Interviewer: What surface does the binder cover?

Designer: An exposed strand edge and the neighbouring helices of a bacterial enoyl-CoA hydratase-related protein. The structures and outcomes here are all computed predictions, not experimental measurements.

Interviewer: The target is: MSDVALVEVTNGVADVRLNRPHVMNAFNDDMFEVPVIAAIHGAAVGAGLQLALGADLRYATPTAKFAVGEINWGLIPDMGGTQLLPPLIGLDHARDLIYSGRTITGAVAAQLGLVTALFEDPLSAARDWARMVASRNPHAIRDAKALTALTQPVSAEGLLAERKAMRQTMGSENQIEAVRANLEGRGPRFTQ

The starting minibinder, 64 residues long, is: GPRPYYTIEVSISPVGGDPDDPDIEILGPFRDPLPRVEEVAERLRERLAELSDEITFTVRVVLN

Computed backbone of the complex, before any changes:
Amino acid sequence: MSDVALVEVTNGVADVRLNRPHVMNAFNDDMFEVPVIAAIHGAAVGAGLQLALGADLRYATPTAKFAVGEINWGLIPDMGGTQLLPPLIGLDHARDLIYSGRTITGAVAAQLGLVTALFEDPLSAARDWARMVASRNPHAIRDAKALTALTQPVSAEGLLAERKAMRQTMGSENQIEAVRANLEGRGPRFTQ
Amino acid sequence: GPRPYYTIEVSISPVGGDPDDPDIEILGPFRDPLPRVEEVAERLRERLAELSDEITFTVRVVLN
Repeated sequence: MSDVALVEVTNGVADVRLNRPHVMNAFNDDMFEVPVIAAIHGAAVGAGLQLALGADLRYATPTAKFAVGEINWGLIPDMGGTQLLPPLIGLDHARDLIYSGRTITGAVAAQLGLVTALFEDPLSAARDWARMVASRNPHAIRDAKALTALTQPVSAEGLLAERKAMRQTMGSENQIEAVRANLEGRGPRFTQ
Repeated sequence: GPRPYYTIEVSISPVGGDPDDPDIEILGPFRDPLPRVEEVAERLRERLAELSDEITFTVRVVLN
């Protein structure tokens, strides 16, 4: 029995396979018709933030830490962050967080629209939310999720472009320098 | 009375982060039989395993 993955790694065929299954946010997948809620107590940073963006809504503590931190390592978000964040908080705020890599609190995230609501115990609140949703017409809930998704479609073209950009950035001279500078606690020296 | 349902709870922490303070993602409610819900949970484990250099995670099916 041949290993299909080994056969497909050598050319652009491998790129097509990697762009779809490996970069898609696990929680923002068309096959999940059920609601998804994220409860964030301490931090949602980098991959953690991008996974939380795949949920339908986010509950957090006021003091939780949020960052699109990939730029601190010379990278971009590559799990849909460039596509999912702007519809939630607006293009300008999304660019601010992506370009700066700065950390904000759950309270600020709620003001921007990144966090749906604040709780001292967001996990308990999320479980209460799930219980309430469970009492509703499940077909209507599934329909509402599908219909609301039509207003902010995640572009397959955008996700592929994000993946391609990340592949070109990862391992570049400037990306390696960003990592070294970060680990050494110094300013980076980039080329043009 | 209320009918039982399943949720899938996913605990996520960054590698090198505080393991005592994970983020939780909750999927559901599921009214499907347990084997169908376990299939969804297994697909989630497979997808999250691709991120094992960046996160640690658990996936569990919860009866409610």

How do they meet?

Designer: The binder's second strand pairs with target P35, I37 and A39, while its helix lies over target F27 and L51. Each trial makes one substitution in the baseline, the best design so far.

Interviewer: What does R43→K do in the binder's helix?

Designer: It is expected to make little difference. Arginine rests against target M31, while lysine keeps the charge and only grazes target D29. The M31 contact seems dispensable, and R43 stays.

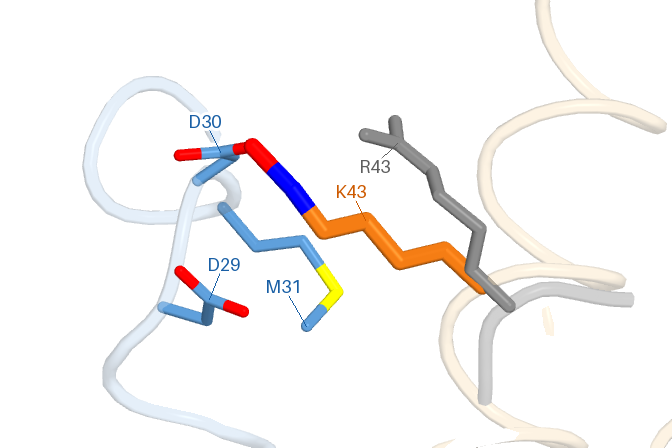
R43→K near target D29, D30 and M31, with the old side chain gray, the new one orange and target residues blue. Each close-up shows one of several predicted models, with close polar atoms joined by dashes; the text goes by what most predictions agree on, which may be fewer bonds.

Interviewer: And E50→P, further along that helix?

Designer: This is expected to help, and it joins the baseline. Glutamate packs and hydrogen-bonds with target H22, whereas proline merely brushes target P21. Elsewhere, binder I26 gains packing on target I37, and binder R47 loses a hydrogen bond. These contacts don't clearly explain the gain.

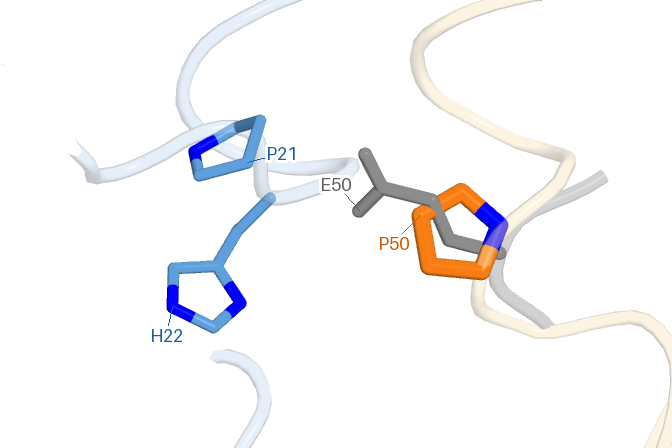
E50→P beside target P21 and H22.

Interviewer: What about L48→S, also in the helix?

Designer: It is expected to hurt badly, so L48 remains. Leucine packs on target L51, but small, polar serine finds no lasting partner. Binder I55 and F57 pick up contacts, yet these apparently cannot replace the hydrophobic packing at position 48.

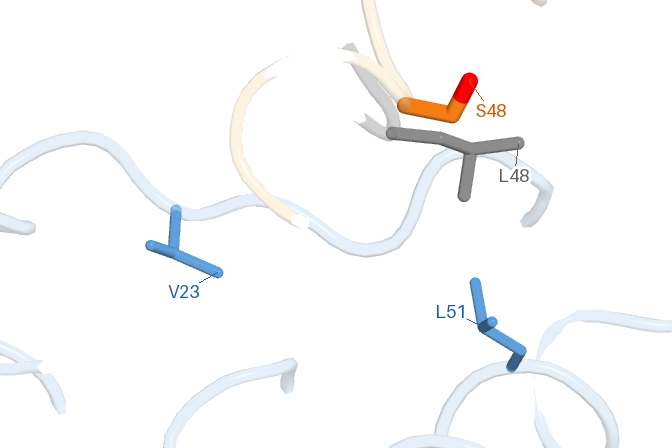
L48→S with target V23 and L51.

Interviewer: How does I26→S fare in the second strand?

Designer: The predictions expect it to hurt severely, and I26 is kept. Isoleucine pairs its backbone with target I37 and packs on target I37, A126 and R127. With serine, the binder has no reliable predicted placement. Serine has the same backbone groups, so the likely loss is isoleucine's greasy, strand-favoring side chain.

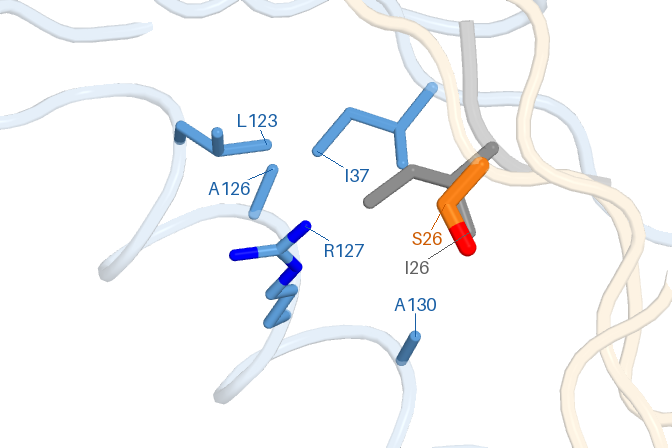
I26→S, overlaid on the earlier design's pose, with target I37, L123, A126, R127 and A130.

Interviewer: What happens with L44→E in the helix?

Designer: No real change is expected. Leucine packs on target F27, while glutamate only skims target M31, and binder E25 and L27 lose their F27 contacts too. The contacts don't explain why that costs so little. The baseline retains L44.

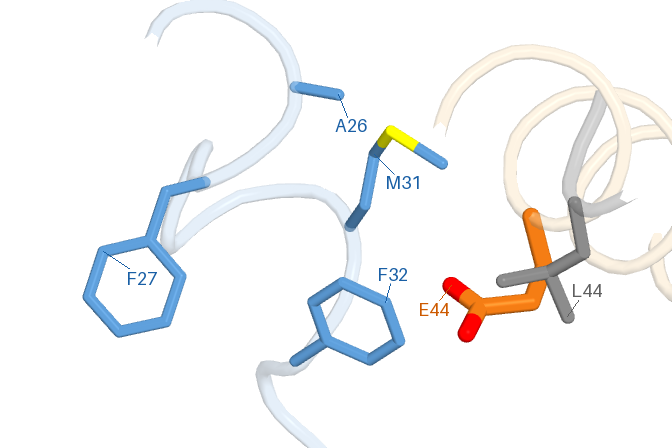
L44→E with target A26, F27, M31 and F32.

Interviewer: And D23→W, at the start of the second strand?

Designer: It is expected neither to help nor to hurt. Aspartate packs only on target I40. Tryptophan adds target G48, L51 and A52, plus a hydrogen bond to the backbone of target A43. More contact alone is evidently not enough, and the substitution is dropped.

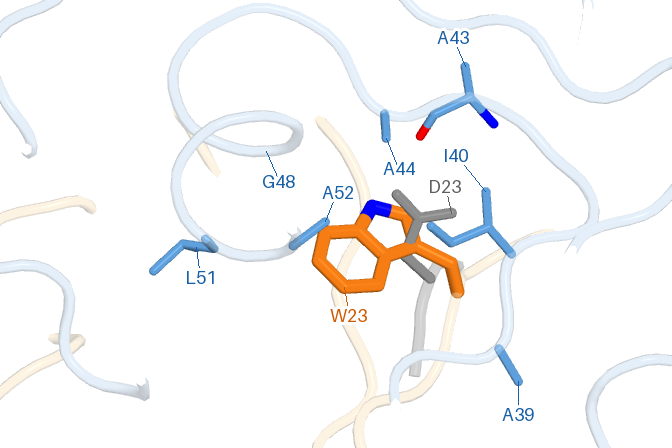
D23→W among target I40, A43, G48, L51 and A52.

Interviewer: What about D23→Y?

Designer: Tyrosine is expected to help and enters the baseline. It keeps aspartate's contact with target I40, adds packing on target A44, G48 and A52, and hydrogen-bonds to the backbones of G48 and A52. Binder P22 also gains a backbone bond with target H41. Since tryptophan brings no benefit, tyrosine's slimmer ring and hydroxyl may matter more than bulk.

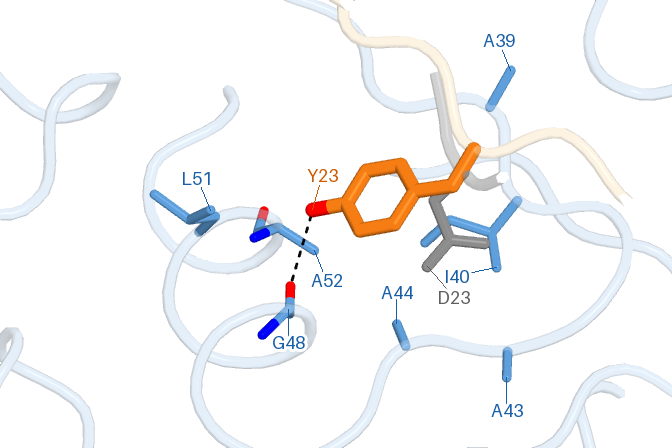
D23→Y among target I40, A44, G48 and A52.

Interviewer: What does P29→I do at that strand's other end?

Designer: It is expected to help, and it carries forward. Proline packs on target A134 but has no backbone NH to donate. Isoleucine forms a backbone hydrogen bond with target P35 and packs on target P35, W129, A130 and A134, which plausibly secures this end.

The pose also shifts, with the strand pairing slipping by one residue. Binder E25 now pairs with target A39, and binder L27 with target I37. Binder I26 turns toward target F27, A38 and L51, and binder I24 takes over the patch around target I40.

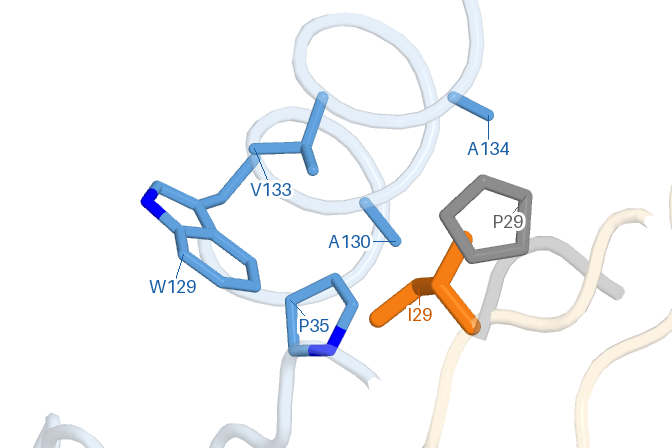
P29→I with target P35, W129, A130 and A134.

Interviewer: And G28→F, next door?

Designer: The expected effect is neutral. Glycine lightly touches target M31 and V34 to V36, while phenylalanine packs on target F27, V34 and V36. There seems to be room for a ring but no need for one, so G28 stays.

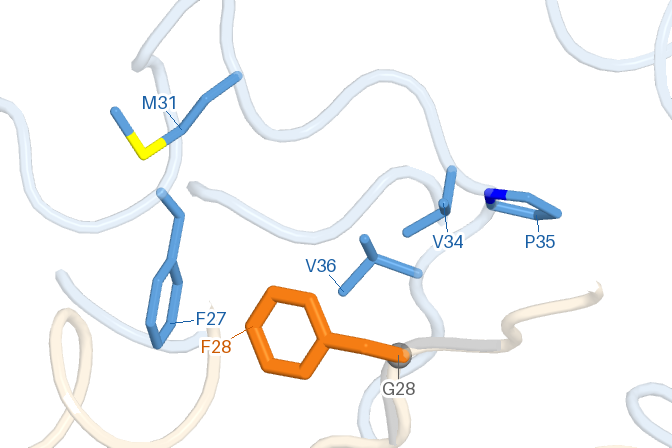
G28→F with target F27, M31, V34 and V36.

Interviewer: Back in the helix, what about P50→F?

Designer: That is expected to leave things much as they are, and P50 is retained. Proline now packs on target R20, while phenylalanine just grazes target V16 and N19. The earlier gain may therefore owe more to removing glutamate than to proline itself, though the pose has changed in between.

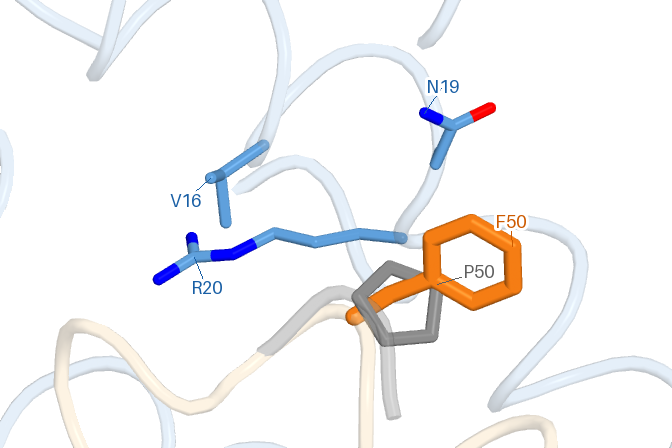
P50→F near target V16, N19 and R20.

Interviewer: How does I26→V fare?

Designer: Little change is expected, and the baseline keeps isoleucine. Of its target partners F27, A38 and L51, valine holds only F27, while binder I12 regains contact with that ring. Unlike serine, valine is hydrophobic and branched near the backbone, which may suffice, although the serine trial uses the earlier pairing.

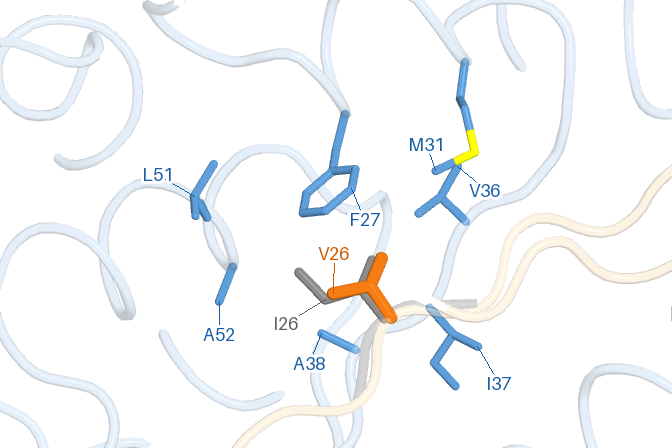
I26→V with target F27, A38 and L51.

Interviewer: What about R47→H in the helix?

Designer: It is expected to perform about equally. Arginine forms salt bridges with target D29 and D30, and histidine trades them for packing on target V23 and A26. Those charge pairs appear replaceable, but R47 stays.

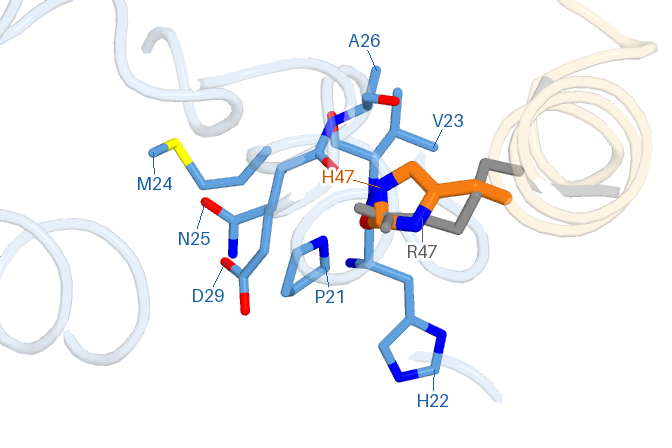
R47→H with target V23, A26 and D29.

Interviewer: And I29→V in the strand?

Designer: Neither help nor harm is expected. Valine loses isoleucine's packing on target P35 and W129, but keeps the backbone bond to P35 and the contacts with target A130 and A134. That suggests strand pairing matters more here than reach. I29 remains.

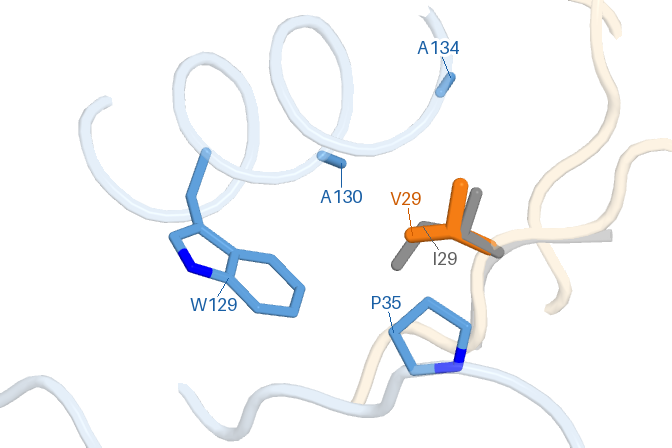
I29→V with target P35, W129, A130 and A134.

Interviewer: What does E25→R do in the same strand?

Designer: Reversing the charge is expected to have little effect. Both residues pair with the backbone of target A39 and pack on target L123. Arginine brings a positive charge near target R127 without evident cost, perhaps because the backbone does the main work. E25 is kept.

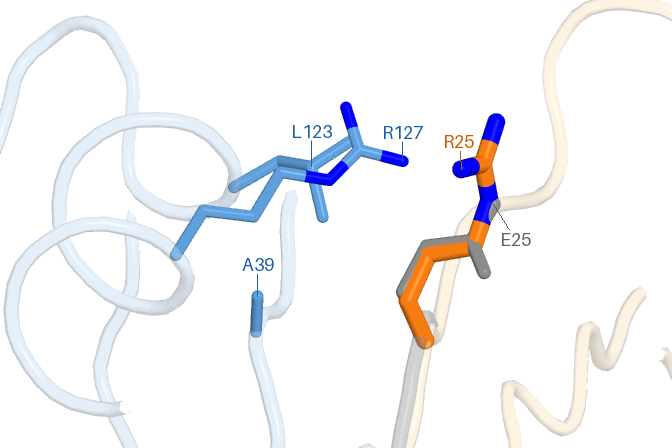
E25→R with target A39, L123 and R127.

Interviewer: And E54→D in the helix?

Designer: The design is expected to do about as well, so E54 stays. The shorter aspartate gives up packing on target A47 but preserves the salt bridges to target R17 and R20. Either acid seems able to reach them.

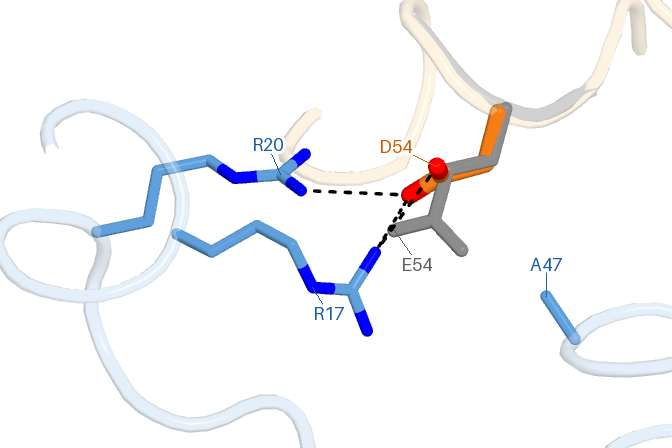
E54→D with target R17, R20 and A47.

Interviewer: Which design comes out best overall?

Designer: The one carrying E50→P, D23→Y and P29→I. It is predicted to be far better than the start, with a confidently modelled interface.

Its sequence is: GPRPYYTIEVSISPVGGDPDDPYIEILGIFRDPLPRVEEVAERLRERLAPLSDEITFTVRVVLN

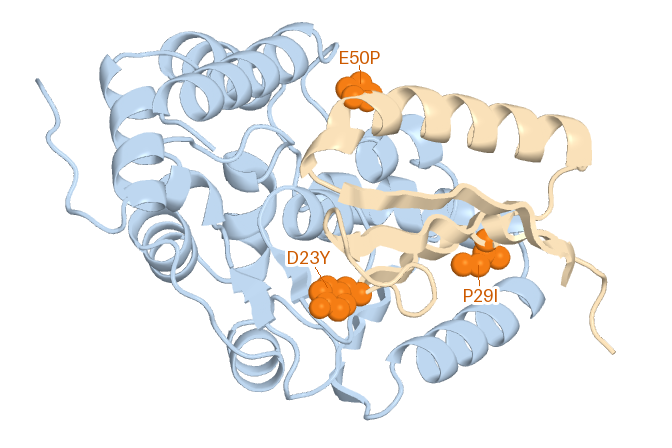
The final complex, with the target pale blue, the binder pale orange and side chains that differ from the start as orange spheres.

Interviewer: So what does this target want from a binder?

Designer: The predictions favor a strand whose positions 23, 25, 27 and 29 pair with the backbones of target H41, A39, I37 and P35. They prefer tyrosine at 23 over aspartate or tryptophan, and isoleucine or valine at 29 over proline. They also favor hydrophobic side chains over target F27 and L51, with isoleucine or valine at binder 26 and leucine at binder 48. Position 50 does better with proline or phenylalanine than the starting glutamate seems to.

The side chains at binder 25, 28, 43, 44, 47 and 54 tolerate the substitutions tried, and extra contacts alone promise no gain. The clearest thing to avoid, according to the predictions, is a small polar residue such as serine at 26 or 48.